User: The target is an AsnC family transcriptional regulator from a Thermoprotei archaeon.

Target sequence: MDALDLKILKLLSSNARLSFNEIAKRLKVSPATIAARIRKMEKKGILSGYTIKLDYEKLGFGIEAFIEVTFSRGMLIETEKRIAKLPGVIAVYDITGESDALVHVVVRDKKELSNLIKSILTLTYVERTVTKIVLNKIKENMTDVLSSIR

Starting minibinder: DFEEHPDRAKSRFTEEFLLELFDFAFELLKKYRDKDLSVEIENDPGGAIFIVTVGDKKYVFYAKDGKLEKIQ

A model of the two together, with the target as the first chain:
């Protein structure tokens, strides 16, 4: 990955709706060059997809939380995969330390949170949960890692 | 299949019980916004243990007969 590839990624991270022609114009290269570079990064898996950013509160999701989950047995991945399919779960991490999994959830209200927690606790091998409520999101930007590349 | 083990997968408390617990926790959050809050739930053969922590304070409850009983 060279300096041109990095500039392309930075433009897409700020506005993924830019066309190849618009990127090419800004970077003063041909659209064919931009298309080739983007396809190469997609083929290598560096650029693994495109998505949207959402404002959860404006969508009616008033509660964001992290749930630490401890299992009684070593069947972690299968149980974590079942947790990952539950409504409101947007991420599941298999982690080190006392807890076995960290679950990121976004739900509408306390009732949905309670239902989700009960669903987790009824799964086989789930021994304990610890729920922590997100009060404020100070920073959440997956592409800021690009600032560490020169 | 996890769904085929109802005794181990079944919660010992109702959705209404959990909602009461989280109502309590969110009222504490309103009062102590700058304090750490967590809600811990532990399955136990004789029942379930619930711990609501706000800063250095802990509120401990047991699920008994489908009702929340405060210990501290």

Expert: Every structure and effect on binding here is a computational prediction, not a measurement.

User: My colleague thinks the K10R, S11G, E42Q mutant binds more poorly than the starting design. Is that true?

Expert: No, it is predicted to bind more strongly and becomes the working design. Binder Gln42 keeps Glu42's contact with target Arg128 without placing a negative charge beside target Glu127. That may relieve repulsion, though Arg10 and Gly11, which make no steady contact, arrive with it.

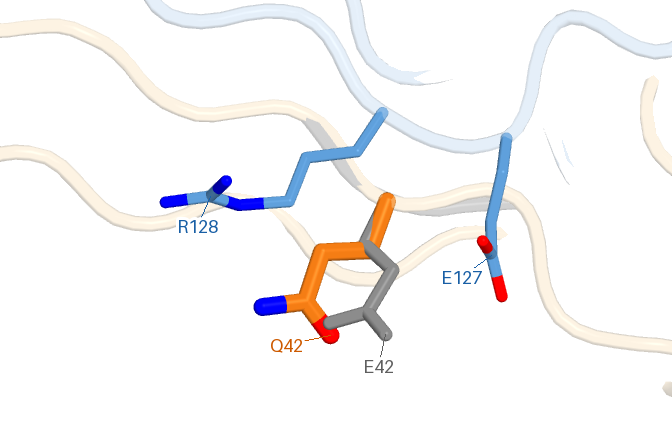
E42Q beside target Glu127 and Arg128, with the old side chain gray, the new one orange and target residues blue. In every panel, a dashed line is a polar contact in that particular model; the text counts only contacts that most of the models share.

User: Does H5N reduce affinity?

Expert: No, predicted affinity is about the same, so the working design stays. Neither histidine nor asparagine at this binder loop position holds onto the target.

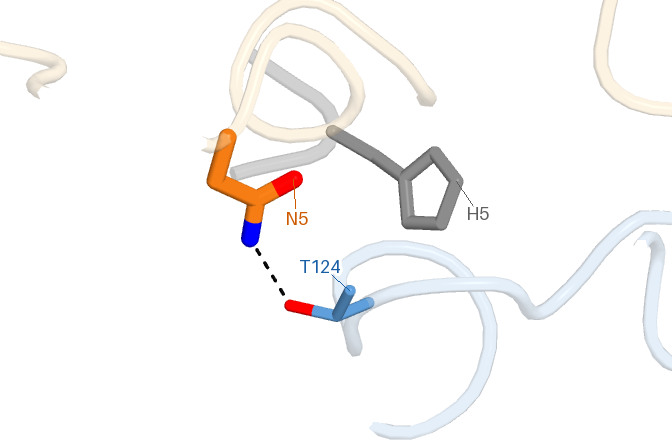
H5N near target Thr124, with the old binder laid onto the new pose.

User: Does the D23V, L29A mutant outperform the working design?

Expert: No, it is predicted to underperform. In the binder's helix, Val23 only grazes target Lys110, where Asp23 forms a salt bridge, and Ala29 loses leucine's contact with target Leu135. Either loss could matter.

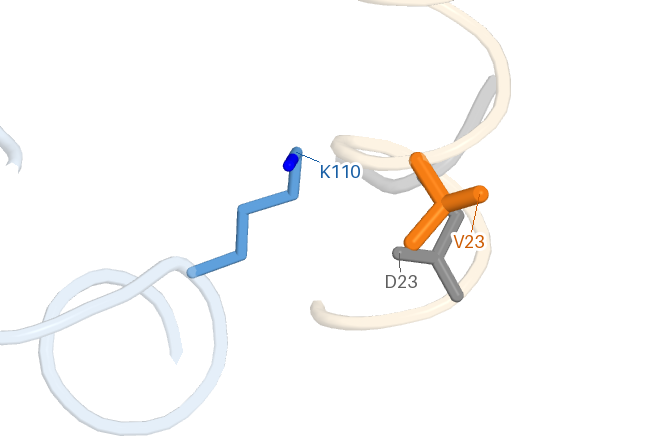
D23V beside target Lys110.

User: Do F2H, E4Q and I41V together improve binding?

Expert: No, computed binding is on a par, and they are not kept. Binder His2 loses Phe2's contact with target Leu123, while position 4 stays unengaged. Like isoleucine, binder Val41 rests against target Leu121 and shares a backbone hydrogen bond with Thr129.

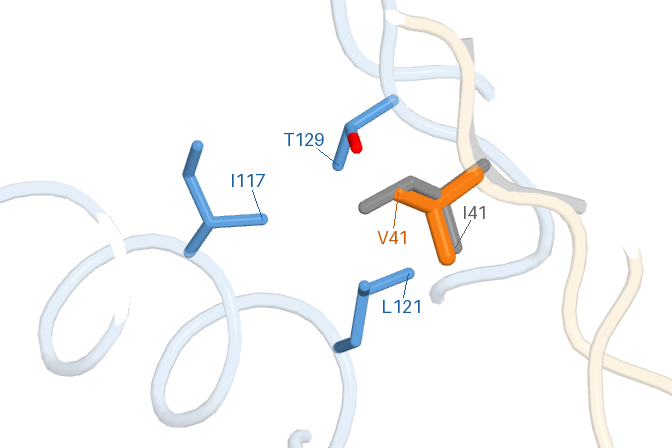
I41V among target Ile117, Leu121 and Thr129.

User: My colleague expects E15V with I41V to weaken binding. Do you agree?

Expert: No, modelled binding is stronger, and both changes enter the working design. Binder Glu15 lies against target Asn115, whereas Val15 also meets Ser114 and Lys118 on that helix, and binder Val41 preserves isoleucine's contacts. A compact nonpolar group may fit well against the lysine's hydrocarbon stem, though E15V is never tested alone.

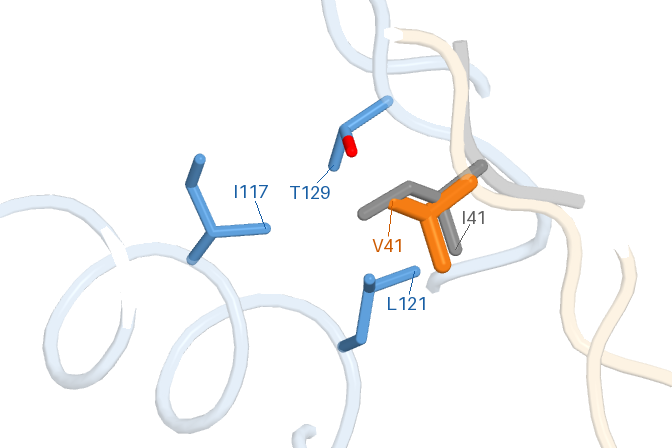
I41V with target Ile117, Leu121 and Thr129.

User: Does combining F22M, S38R and V41Q lower affinity?

Expert: Yes, predicted affinity falls sharply, and the mutant cannot be placed reliably on the target. In the working design, Phe22 sits against target Lys110, Leu113, Ile117 and Thr131, Ser38 against target Lys132, and Val41 against target Leu121. Losing the ring, adding positive charge near a lysine and making a hydrophobic contact polar could each hurt.

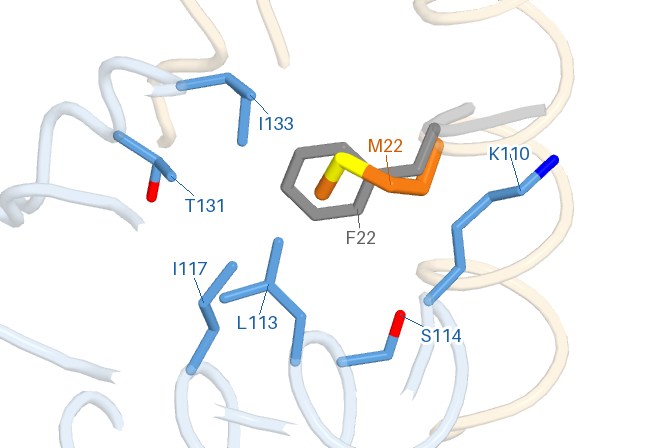
F22M amid target Lys110, Leu113, Ser114, Ile117, Thr131 and Ile133.

User: Does the E16D, D23L mutant beat the working design?

Expert: No, it is predicted to do far worse. Binder Leu23 touches target Lys110 but cannot replace aspartate's salt bridge, and binder Asp16 loses a glancing contact with target Lys111. Charge pairing seems valuable here, although neither change is isolated.

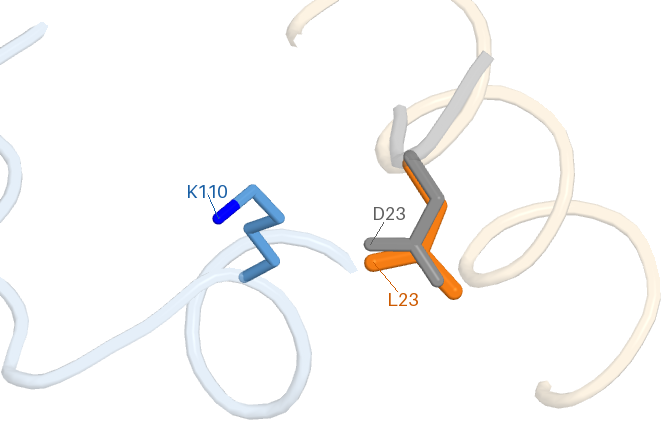
D23L beside target Lys110.

User: Is binding improved by T53S?

Expert: No, expected binding is comparable, so Thr53 stays. This position on the binder's second strand makes no lasting target contact with either side chain.

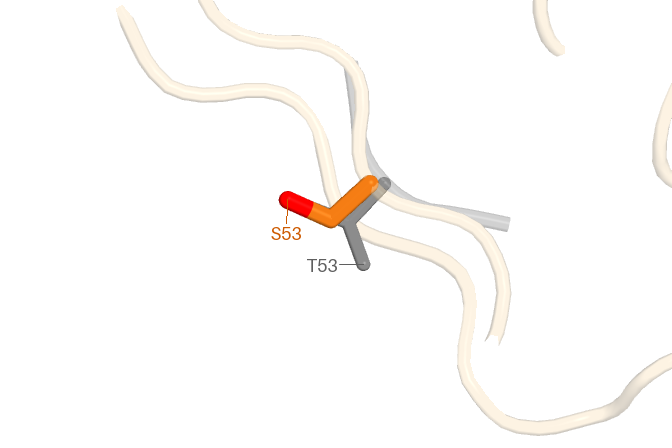
T53S, with no target residue close enough to draw.

User: Is my colleague right that the F13D, V15R mutant binds more poorly?

Expert: Yes, according to the prediction. Binder Phe13 lies against target Lys118 and Leu121, and its backbone hydrogen-bonds to that lysine. Asp13 does none of this. Binder Arg15 gains a hydrogen bond to target Asn115 but loses contact with Ser114, so the new bond apparently cannot offset the lost packing.

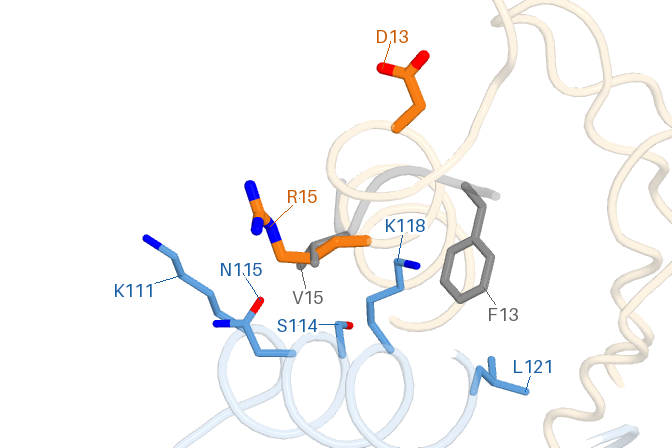
V15R and F13D with target Lys111, Ser114, Asn115, Lys118 and Leu121.

User: Do L18N and V41Y reduce affinity?

Expert: Yes, computed affinity drops greatly, leaving no dependable bound arrangement. Beforehand, binder Leu18 contacts target Ser114 and Ile117, and binder Val41 meets target Leu121. Asparagine may be too polar for this patch, or tyrosine too bulky.

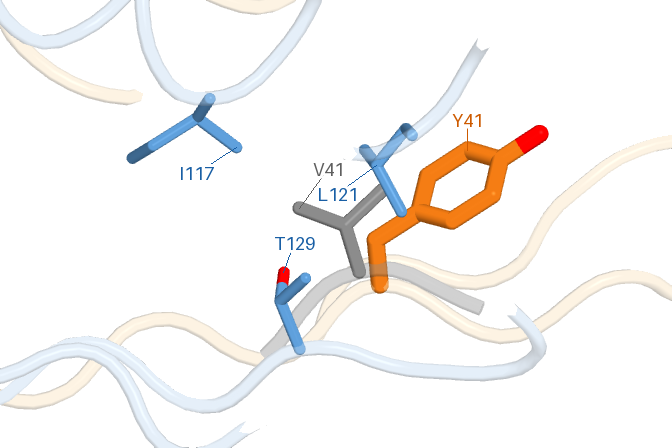
V41Y with target Ile117, Leu121 and Thr129.

User: Does the T14S, V15E, E40D mutant outperform the working design?

Expert: No, its predicted binding is weaker. Binder Glu15 only brushes target Ser114, Asn115 and Lys118, where valine sits snugly. Binder Asp40 retains the salt bridge to target Arg128 and contact with Val130, while position 14 still skims target Lys118. Looser packing at 15 is a plausible but unproven cause.

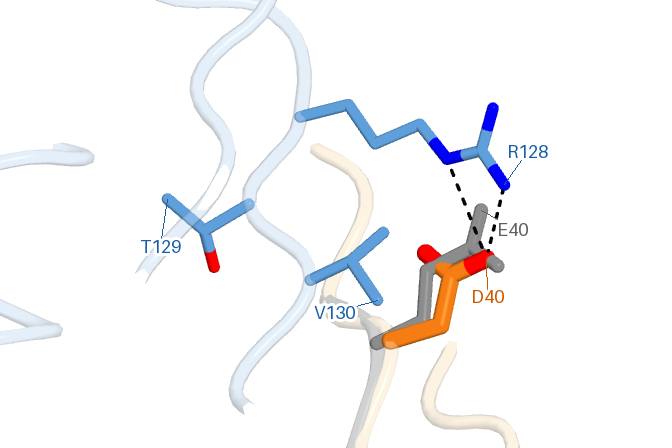
E40D beside target Arg128, Thr129 and Val130.

User: Does G11L with V39D improve binding?

Expert: No, modelled binding declines steeply, and the binder's placement becomes uncertain. Binder Gly11 and Val39 form backbone hydrogen bonds with target Leu121 and Thr131, respectively. Side chains can disturb such bonds indirectly: leucine restricts a loop more than glycine, and aspartate suits strands less than valine.

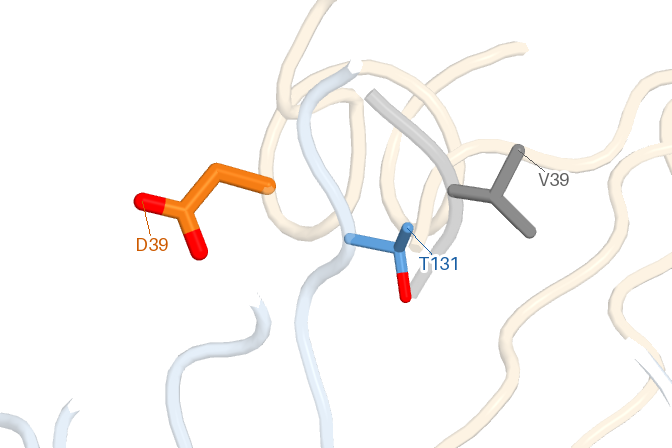
V39D near target Thr131, with the mutant laid onto the earlier design's pose.

User: My colleague suspects that V15H with V41D weakens binding. What is your view?

Expert: The prediction agrees, by a wide margin, and yields no trustworthy complex. Binder Asp41 would bring charge against target Leu121, and binder His15 may fit the target helix around Asn115 less well than valine.

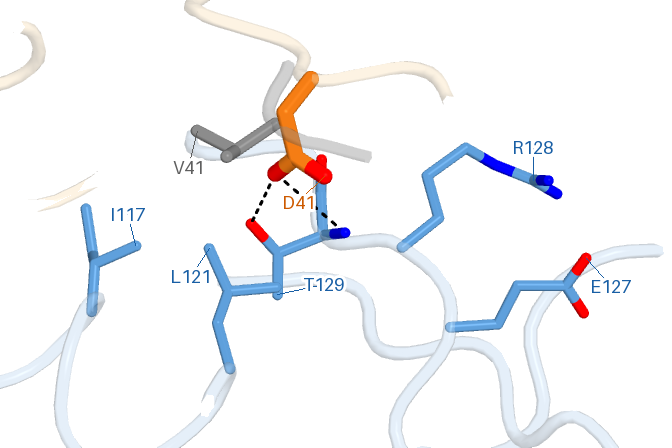
V41D with target Ile117, Leu121, Glu127, Arg128 and Thr129.

User: Do L29M and K30E lower affinity?

Expert: No, they raise predicted affinity and join the working design. Binder Leu29 now only grazes target Leu135, whereas the longer, flexible methionine settles against it. Position 30 has no steady contact either way, though its charge reversal could also contribute near this lysine-rich surface.

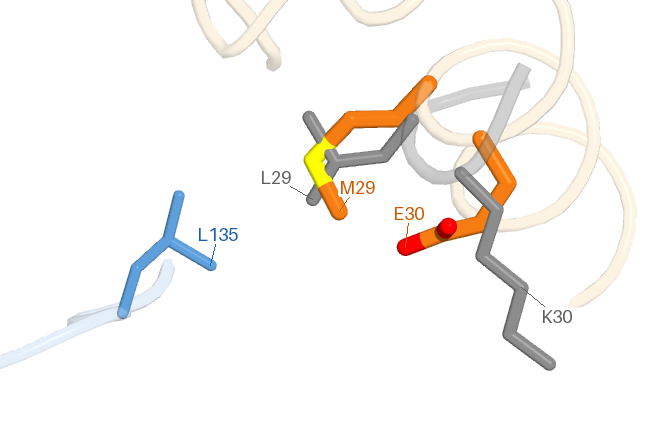
L29M and K30E with target Leu135.

User: Does the E3S, V15K mutant do better than that?

Expert: No, it is expected to bind much more weakly. Binder Ser3 loses Glu3's salt bridge to target Arg73. Binder Lys15 keeps only target Lys118 among valine's partners, and brings like charges together.

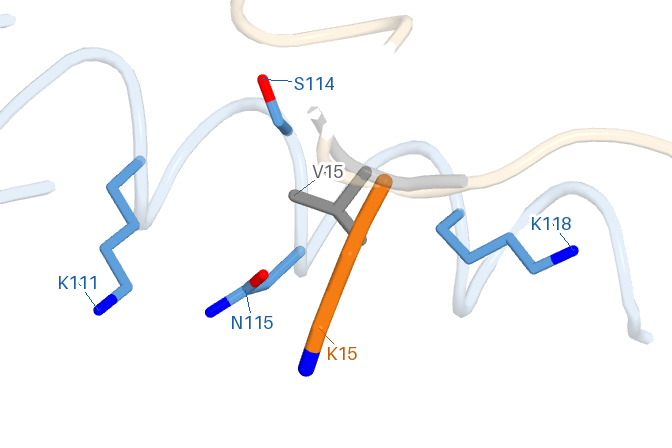
V15K among target Lys111, Ser114, Asn115 and Lys118.

User: Does F17D improve binding?

Expert: Yes, computed binding improves, and the change is carried forward. Neither residue at this helix position steadily touches the target, so direct contacts do not explain it. Nearby, binder Val15 gains contact with target Lys111, while binder Leu18 and the Gly11 backbone engage target Lys118.

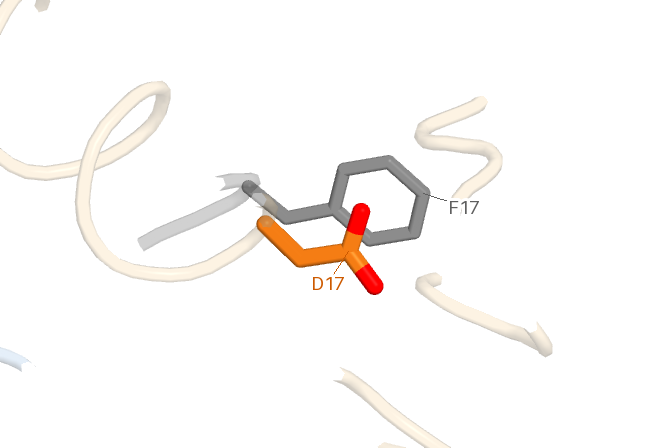
F17D, with no target residue near enough to show.

User: Is the E4K, H5N mutant a poorer binder, as my colleague believes?

Expert: No, predicted binding is comparable, and the working design stands. Binder Lys4 gives up only a faint contact with target Thr124, and position 5 remains unengaged.

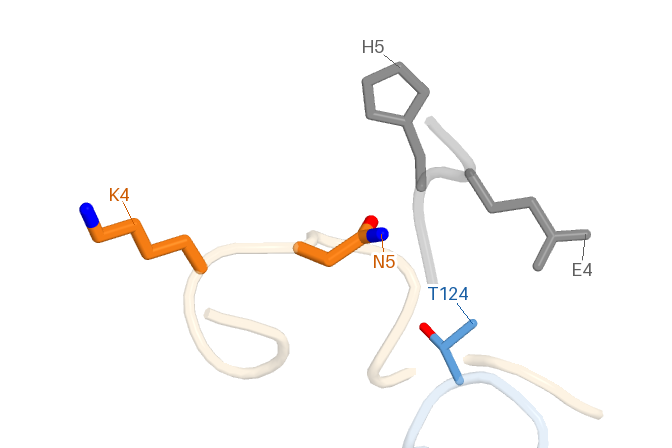
H5N and E4K near target Thr124, with the old binder laid onto the new pose.

User: Do Y32E, S38T and Y62E reduce affinity?

Expert: Yes, modelled affinity falls. Binder Thr38 meets target Lys132 as serine does, and positions 32 and 62 have no steady target contact before or after. However, binder Phe26 loses target Ile63, and binder Met29 loses target Ile133. Perhaps the tyrosines support the fold that positions the helix.

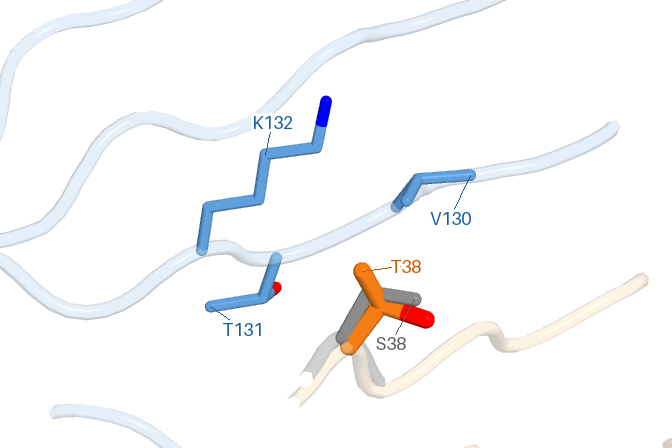
S38T beside target Val130, Thr131 and Lys132.

User: Which design is best overall?

Expert: The one carrying K10R, S11G, E15V, F17D, L29M, K30E, I41V and E42Q. It is predicted to bind far better than the start, with a confidently modelled interface.

Final sequence: DFEEHPDRARGRFTVEDLLELFDFAFELMEKYRDKDLSVEVQNDPGGAIFIVTVGDKKYVFYAKDGKLEKIQ

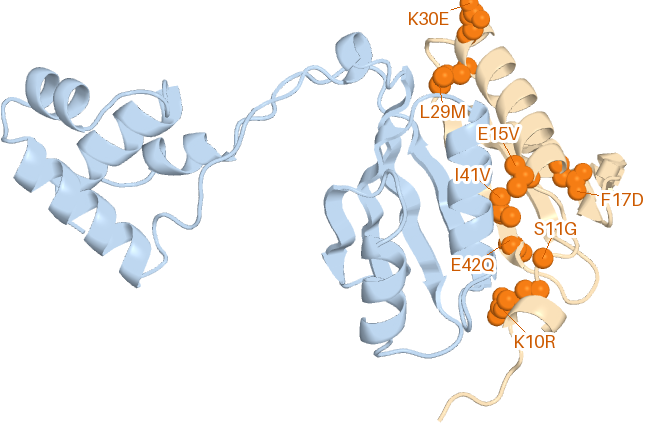
The final complex, with the target pale blue, the binder pale orange and side chains that differ from the start as orange spheres.

User: What does this target want from a binder?

Expert: The predictions favor a strand that pairs with the target's strand, beside a helix that covers its hydrophobic patch. Most changes come in groups, so individual preferences are inferences.

On the binder's strand, Val39, Val41 and Asn43 make backbone hydrogen bonds to target Thr131, Thr129 and Glu127. The favored side chains are a good strand former at 39, an acid at 40 for target Arg128, valine or isoleucine at 41, and neutral glutamine at 42 near target Glu127.

In the binder's loop and helix, the predictions favor glycine at 11 and nonpolar Phe13, Val15, Leu18, Leu19 and Phe22 along the target helix from Lys110 to Leu121. Binder Phe26 and Met29 extend that cover to target Ile63, Ile133 and Leu135. Binder Asp23 pairs with target Lys110, and aspartate is preferred to phenylalanine at 17, outside the contact surface.

The mutants that fare worse suggest avoiding charged or bulky residues at 15, polar or large ones at 41, aspartate at 13 or 39, and loss of the acid at 23. They also urge care in replacing Leu18, Phe22 or the binder's tyrosines at 32 and 62.